Substitutions in a minibinder against a VapC family toxin

An arginine projects from a helix of the target, offering a positive charge beside the nonpolar side chains of a leucine, an alanine and a valine. The target is a VapC family toxin of a type II toxin-antitoxin system from Tsukamurella soli, and the binder has 81 residues. All structures and binding effects described here are computed predictions, not measurements.

Target sequence: MLIVDTGVLVAATDRSDPHHTSCARLLEAETEQLVTTAMVIAESAYLIDRELGPQAEATLYQSITDGQLRIDALTTQDWQRVHDLVIDYANLRLGGTDASLIALAERHRTQRIATLNLRHFAVVRPSHIDAFTLLPSAHS

Starting binder sequence: NENIDRLLADLPVASDPDFSPPEIFRVEDGVVAAIMRAKNGNGLLVTLRKVGDEYEIIPLAGAPPDDEKSLKIARDFLAAQ

Structure prediction before any mutation:
């Protein structure tokens, strides 16, 4: 699976975003399931509507109904992990949305995160692996 | 190397005062790793491979505090190619 963060979803939707091409290509080329959380969808939907309007926002929901993007529900144990991460990384201001992706990755024992927020995902120590692999790769 | 310096400077972490300047490690011929560390010792690992006369970034990763463990991550990326 590839776990997908807000920044990648927003950039892939917005053709004017400087990361649009790399994020859109990443999501289009992925052969494994794209997975995220409801918190990421809520944040992405807000930003896409604000910047691009409701027709662009609707394409996000279409990707879910078409099965291109799966929302994985957080368990009670995931919510406990989110609580702990937000406290442990309060100085980073990690936030619950990014914490939800870390909890999801830990439960699924997966390594790859699609994110533009290198500050958060490089610094946080996942419990199941030594480090996340962060996609897309930076450009030259 | 100017190409390496330019690639690293384009990363948002490079201008972040909470991260160290890049420390460069030779992984093997034509491959280097750059590590930029936050206060907790974790960081961003950037693995660069020479293609022709230019370097290119292969996947970004987190860097655990142990430099040898971080370099193993870079070597594992290369083995997966």
């Amino acid at each position: 699976m590839l776990i997908v963060d807000t920044g990648v979803l927003v950039a892939a939707t917005d053709r004017s975003d400087p990361h649009h091409t790399s994020c859109a290509r990443l999501l289009e080329a992925e052969t494994e399931q794209l997975v995220t959380t409801a918190m990421v969808i809520a944040e992405s939907a807000y930003l896409i509507d604000r910047e691009l309007g409701p027709q662009a926002e609707a394409t996000l929901y279409q990707s879910i109904t078409d099965g291109q993007l799966r929302i994985d529900a957080l368990t009670t144990q995931d919510w406990q992990r989110v609580h702990d991460l937000v406290i442990d990384y309060a100085n980073l201001r990690l936030g619950g949305t990014d914490a939800s992706l870390i909890a999801l990755a830990e439960r699924h024992r997966t390594q790859r995160i699609a994110t533009l927020n290198l500050r958060h995902f490089a610094v946080v120590r996942p419990s199941h692996i030594d480090a996340f692999t962060l996609l897309p790769s930076a450009h030259s | 190397n100017e190409n390496i310096d330019r690639l690293l400077a384009d990363l948002p972490v490079a201008s972040d005062p909470d991260f160290s300047p890049p420390e460069i490690f030779r992984v093997e011929d034509g491959v280097v790793a750059a590590i930029m560390r936050a206060k907790n010792g974790n960081g961003l690992l950037v693995t660069l491979r020479k293609v022709g006369d230019e370097y290119e970034i292969i996947p970004l990763a987190g860097a655990p505090p142990d430099d040898e463990k971080s370099l193993k991550i870079a070597r594992d990326f290369l083995a997966a190619q």

At the outset, the binder's Asp16, Asp18 and Phe19 gather around that arginine, the target's Arg119. The binder's fourth strand runs along target Phe132 and Leu134, and its Lys69 forms a salt bridge with target Asp130. Each mutant carries one substitution in the binder and is compared with the incumbent, the best design so far.

Arg6, in the binder's first helix, has no lasting contact with the target. What does Arg6→Phe do? It is predicted to be harmless, and the starting design remains the incumbent. The phenylalanine finds no partner either, which probably explains the indifference. Elsewhere, binder Leu60 gains contact with target Leu134, while binder Ile57 loses target Ala138.

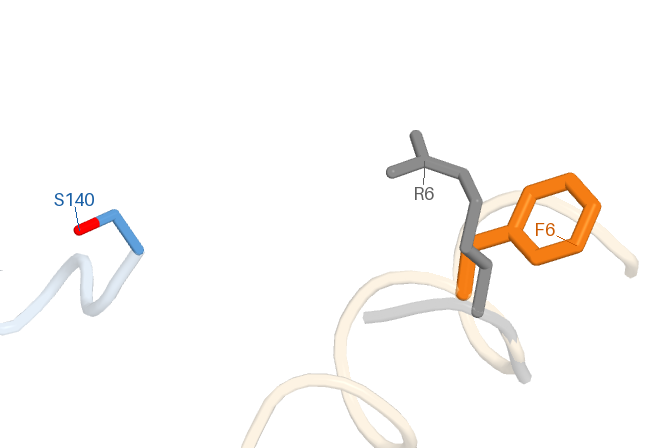
Arg6→Phe near target Ser140, with the old side chain in gray, the new one in orange and target residues in blue. Throughout, dashed lines are the polar contacts of just the one model drawn; only those that persist from model to model count as bonds in the text.

The binder's Asn40 sits in a loop, hydrogen bonding to the backbone of target Val123 and, through its own backbone, to target Arg125. How does Asn40→Tyr fare? It is predicted to diminish binding severely and is dropped. The mutant cannot be placed on the target with confidence. A bulky ring probably cannot reproduce the short amide's close approach to the target backbone.

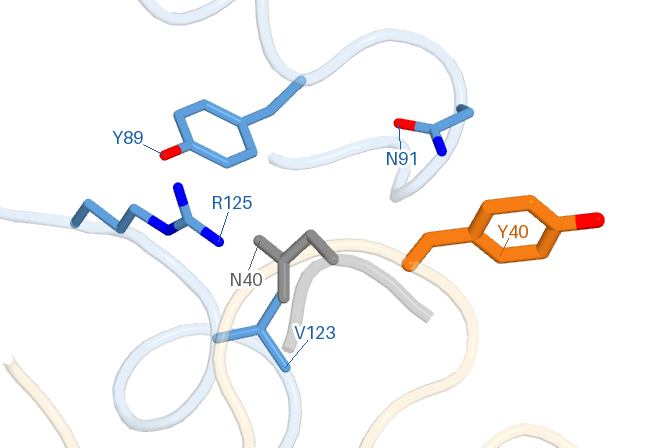
Asn40→Tyr laid onto the earlier design's pose, with target Tyr89, Asn91, Val123 and Arg125.

Phe19, in a binder loop, rests against target Arg119 and Val123. What follows from Phe19→Val? Predicted affinity decreases sharply, so Phe19 stays. No reliable binding arrangement emerges. Valine is also hydrophobic, but it likely lacks the reach and flat face to cover both target side chains.

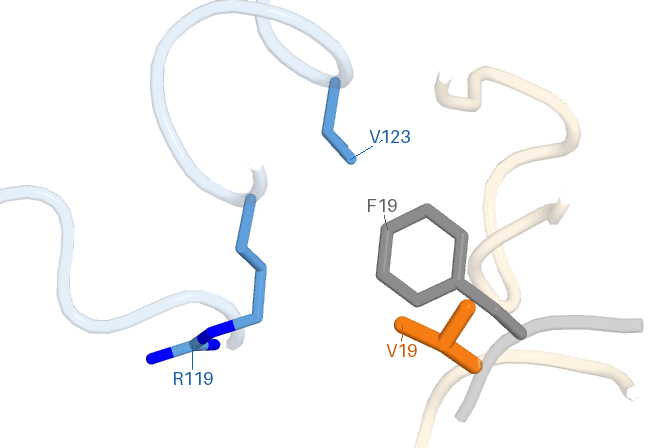
Phe19→Val with target Arg119 and Val123.

Ile57, on the binder's fourth strand, lies against target Ala138. What is the effect of Ile57→Thr? Predicted affinity is essentially unchanged, and the incumbent stands. Threonine keeps that contact and adds a hydrogen bond to the Ala138 backbone, while binder Leu60 also reaches Ala138. A new hydrogen bond need not be a net gain, perhaps because its partners must give up bonds to water.

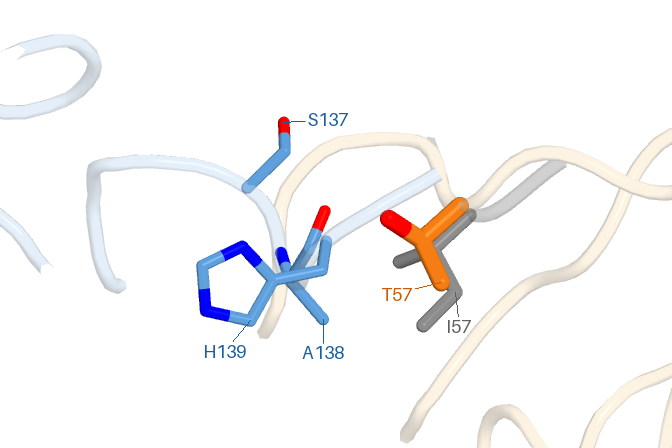
Ile57→Thr with target Ser137, Ala138 and His139.

Ala80, near the end of the binder's second helix, makes no consistent contact with the target. Does Ala80→Ser matter? The mutant is a better predicted binder and becomes the incumbent. Serine makes no steady contact either. Binder Leu60 gains target Leu134 and binder Ile57 loses target Ala138, but the same shifts accompany Arg6→Phe without benefit, so the contacts leave this result unexplained.

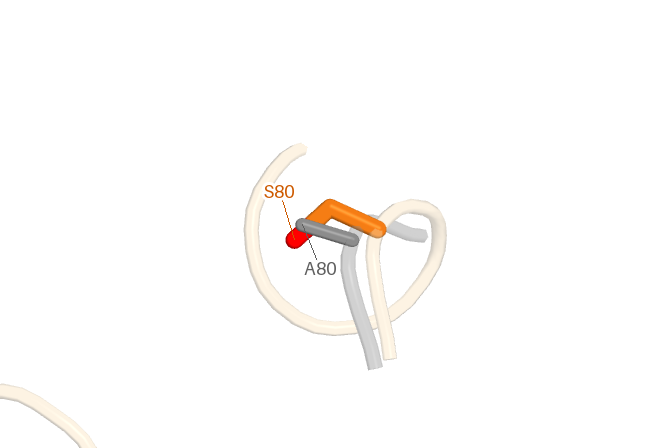
Ala80→Ser, with no target residue close enough to be drawn.

In the incumbent, Leu44 on the binder's third strand leans on target Ala122. What happens with Leu44→Asp? It is predicted to be very harmful and is discarded. The modelled complex has no dependable geometry. The likely cause is that a carboxylate pressed against a nonpolar surface sheds water without finding a compensating partner.

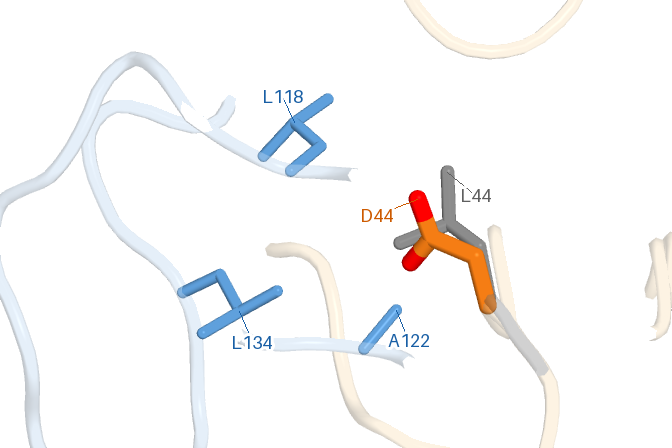
Leu44→Asp overlaid on the earlier design's pose, with target Leu118, Ala122 and Leu134.

Ala38, on the binder's second strand, touches target Val123. How does Ala38→Tyr compare? It is predicted to boost binding, and it joins Ser80 in the new incumbent. Tyrosine retains Val123 and extends to target Leu92. The ring appears to cover hydrophobic surface that lies beyond the reach of alanine's methyl group.

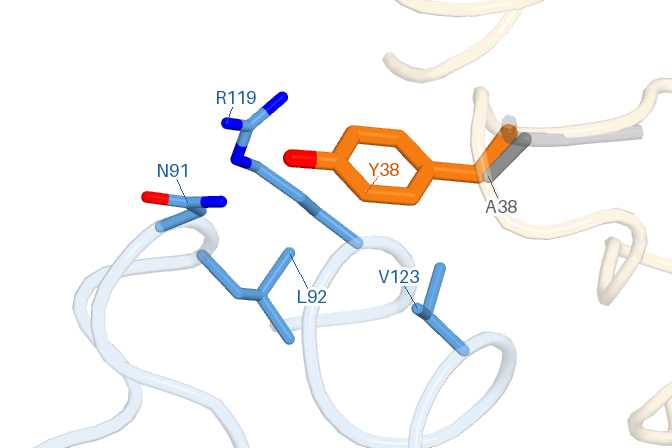
Ala38→Tyr with target Asn91, Leu92, Arg119 and Val123.

The binder's Phe19 still lies across target Arg119 and Val123. What does Phe19→Arg bring? This mutant is a far poorer predicted binder and is set aside. The new arginine holds no stable contact, and binder Tyr38 loses target Leu92. Fresh contacts, from binder Pro12 to target Leu118 and His139 and from binder Asp18 to target Arg119, do not compensate. Charge repulsion may contribute, but the valine result suggests that losing the aromatic ring is costly in itself.

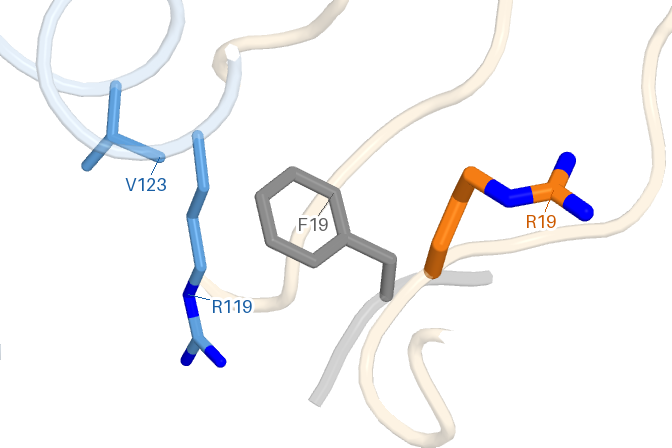
Phe19→Arg with target Arg119 and Val123.

Leu60, on the binder's fourth strand, nestles against target Leu118 and Leu134 and shares a backbone hydrogen bond with Leu134. What comes of Leu60→Gln? It is predicted to impair binding, so leucine is retained. Glutamine keeps the backbone bond and the Leu118 contact and adds a hydrogen bond to the backbone of target Pro136, while binder Ile57 regains target Ala138. Packing against Leu134 is lost, however, and that nonpolar fit seems worth more than the additions.

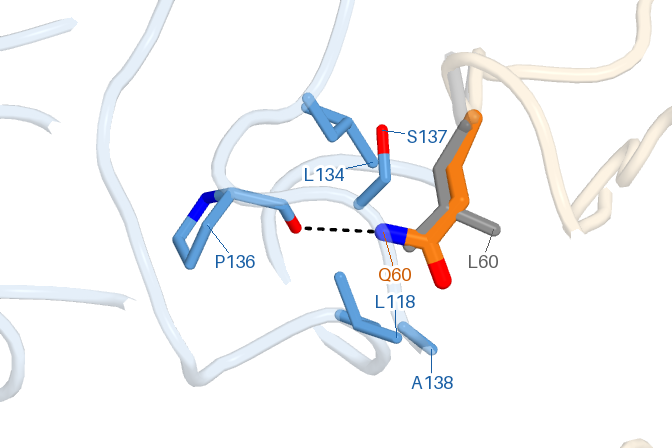
Leu60→Gln with target Leu118, Leu134, Pro136, Ser137 and Ala138.

The binder's loop residue Asp18 forms a salt bridge with target Arg119. What is the result of Asp18→His? Predicted affinity decreases, and the substitution is not kept. Histidine only grazes Arg119. Being mostly uncharged at neutral pH, it presumably cannot replace the attraction between carboxylate and arginine.

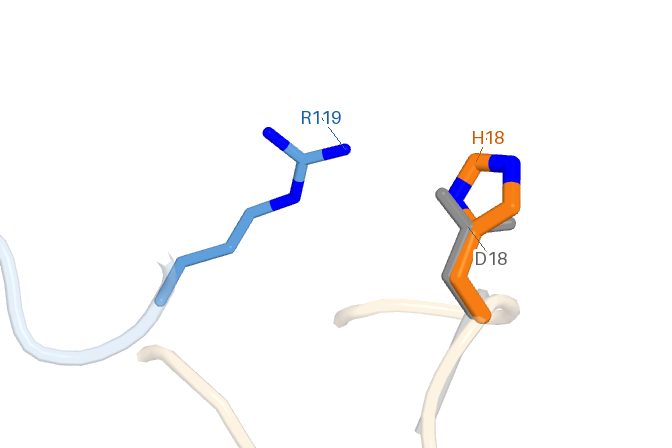
Asp18→His with target Arg119.

Ile58, on the binder's fourth strand, just brushes target Ser137. How does Ile58→Glu turn out? It is predicted to leave binding about the same, and the incumbent holds. Glutamate likewise makes only marginal contact with Ser137. Binder Pro59 picks up target Leu135 as binder Leu60 loses its packing on target Leu134. A charge is probably tolerated because this side chain lies largely outside the interface.

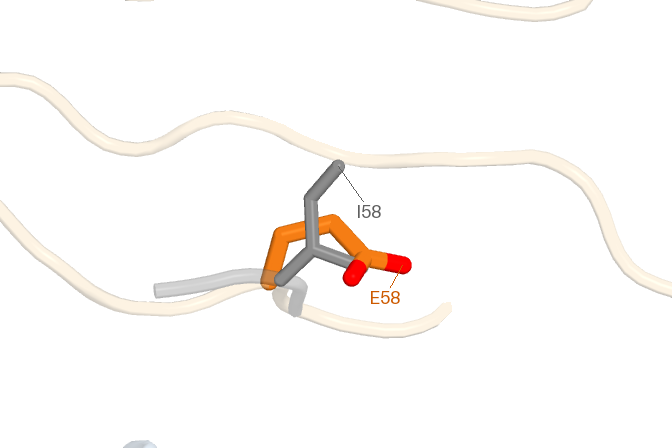
Ile58→Glu, with no target residue near enough to appear.

The binder's Leu60 combines packing on target Leu118 and Leu134 with its backbone bond to Leu134. What about Leu60→Asn? The mutant is a poorer predicted binder and is not carried forward. The backbone bond survives, but packing against both leucines disappears. Together with glutamine, this suggests that the position needs a hydrophobic side chain as well as strand pairing.

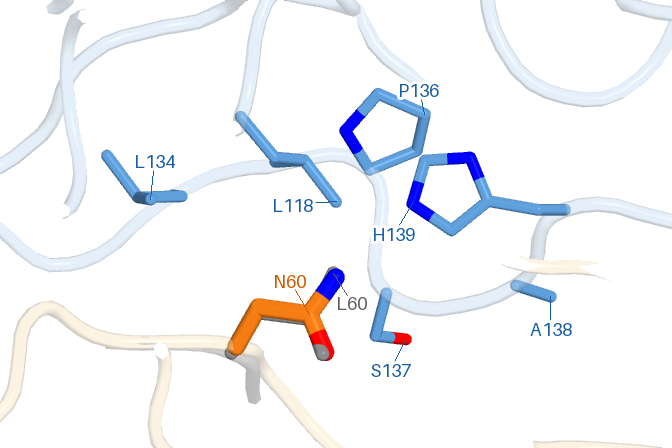
Leu60→Asn with target Leu118, Leu134 and the stretch from Pro136 to His139.

Leu11, in a binder loop, only skims target Leu118. What does Leu11→Phe change? Predicted affinity holds roughly level, so Leu11 remains. The ring does settle against Leu118, but the contact brings no evident advantage, possibly because it sits at the rim of the interface.

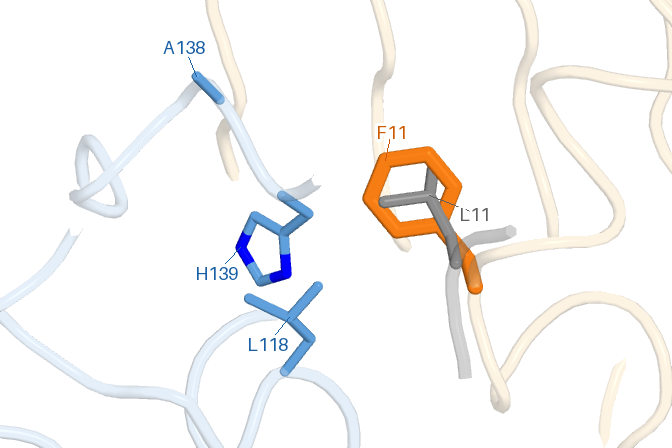
Leu11→Phe with target Leu118, Ala138 and His139.

In the present incumbent, the binder's strand residue Ile57 lightly touches target Ser137 and His139. Where does Ile57→Leu lead? It is predicted to diminish binding and is dropped. Leucine keeps only a faint contact with Ser137, a change that hardly explains the result. One possibility is that isoleucine and the tolerated threonine both branch at the beta carbon, which suits a strand, whereas leucine does not.

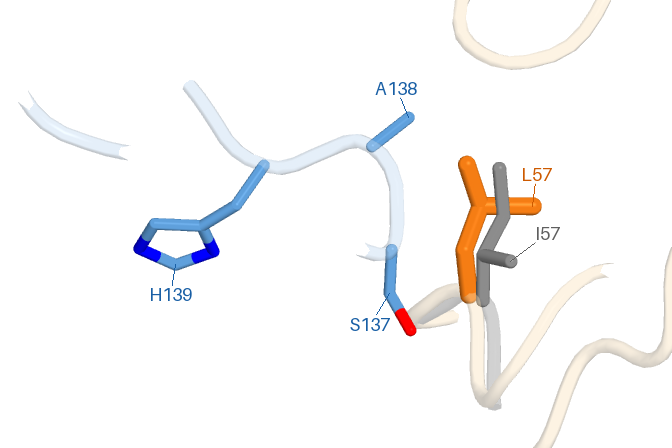
Ile57→Leu with target Ser137, Ala138 and His139.

Gly62, on the binder's fourth strand, makes a backbone hydrogen bond with target Phe132. What is the consequence of Gly62→Leu? It is predicted to impair binding greatly, and glycine stays. No trustworthy complex is obtained. Glycine's lack of a side chain probably lets the backbones approach closely, and leucine would crowd them apart.

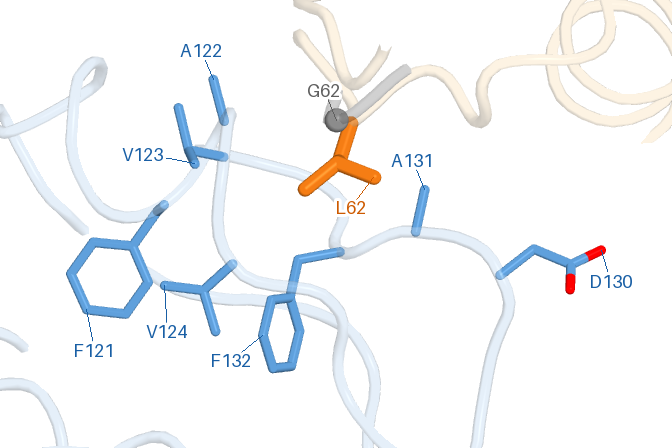
Gly62→Leu with target Phe121 to Val124 and Asp130 to Phe132.

The binder's Leu44 continues to rest on target Ala122 from the third strand. How does Leu44→Pro perform? It is predicted to be harmful, though less so than aspartate, and is not adopted. Proline contacts target Leu118 and Ala122. Binder Gly43 gains a backbone bond with Ala122, while binder Val13 and Ile57 reach target Arg119 and Ala138, respectively. These gains do not explain the decline. Proline stays nonpolar but may strain the strand, since it has a constrained backbone and no amide hydrogen.

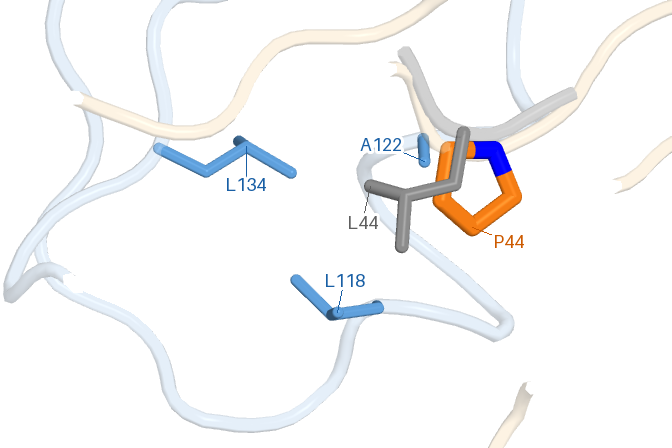
Leu44→Pro with target Leu118, Ala122 and Leu134.

Pro59, on the binder's fourth strand, makes glancing contact with target Thr133, Leu135 and Ser137. What does Pro59→Met do? Predicted affinity increases, and the mutant becomes the incumbent, keeping Tyr38 and Ser80. Methionine only brushes Thr133 and Ser137, so added packing does not account for the gain. Removing proline may relax the strand next to binder Leu60, which pairs with the target.

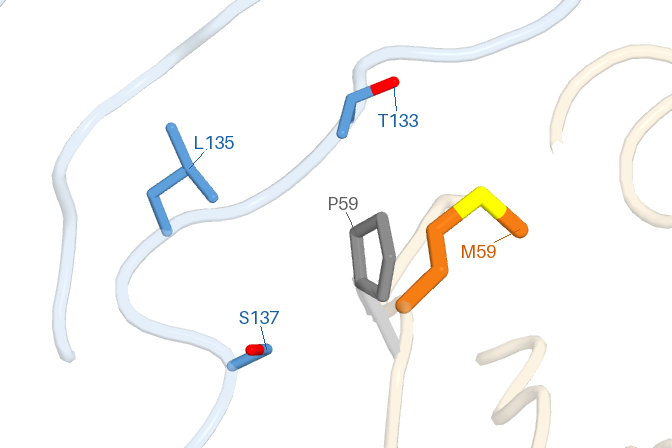
Pro59→Met with target Thr133, Leu135 and Ser137.

Asp10, in the binder's first helix, has no persistent partner on the target. What follows from Asp10→Met? It is predicted to be harmless but no help, and the incumbent is unchanged. Methionine also stays unengaged, so losing this charge probably matters little to the interface.

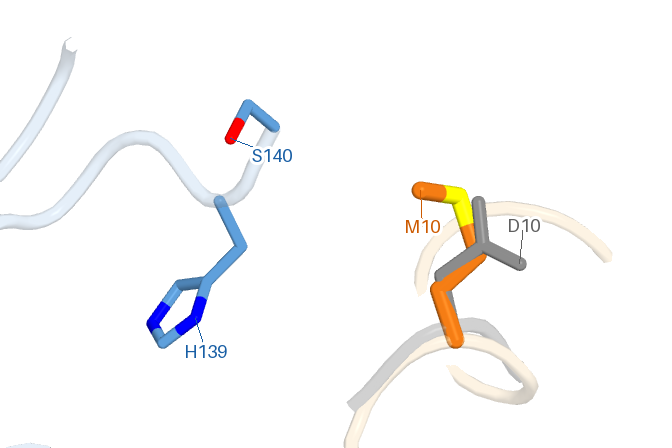
Asp10→Met with target His139 and Ser140.

The best design overall carries Ala38→Tyr, Pro59→Met and Ala80→Ser. It is a far better predicted binder than the starting design, and its interface is modelled with confidence.

Final binder sequence: NENIDRLLADLPVASDPDFSPPEIFRVEDGVVAAIMRYKNGNGLLVTLRKVGDEYEIIMLAGAPPDDEKSLKIARDFLASQ

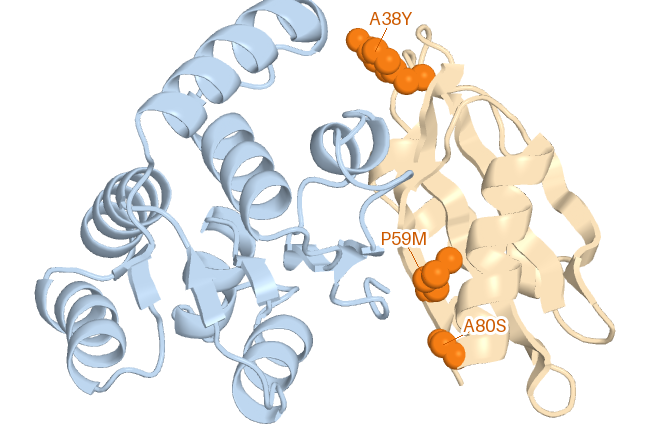
The whole final complex, with the target in pale blue, the binder in pale orange and the side chains that differ from the start as orange spheres.

Around target Arg119 and Val123, the predictions favor an aromatic ring at binder position 19 and a negative charge at 18. They favor tyrosine over alanine at 38, where it reaches target Leu92, and leucines at 44 and 60 against the nonpolar patch of target Leu118, Ala122 and Leu134. Backbone bonds from binder Leu60 and Gly62 to target Leu134 and Phe132 appear to anchor the fourth strand, where the preferences are glycine at 62, methionine over proline at 59 and possibly a beta-branched residue at 57. Serine at 80 is favored for no clear reason. Binder Asp16, Asn42 and Lys69 also make polar contacts, with target Arg119, Val123 and Asp130 respectively, but their importance is untested.

The predictions argue against a small or positive residue at binder position 19, polar side chains at 60, aspartate or proline at 44, and bulk at 62. Tyrosine at 40 is also strongly disfavored, although Asn40 is not among the final design's main contacts. Positions 6, 10, 11 and 58 tolerate the substitutions tried, and an extra contact at the rim does not by itself raise predicted affinity.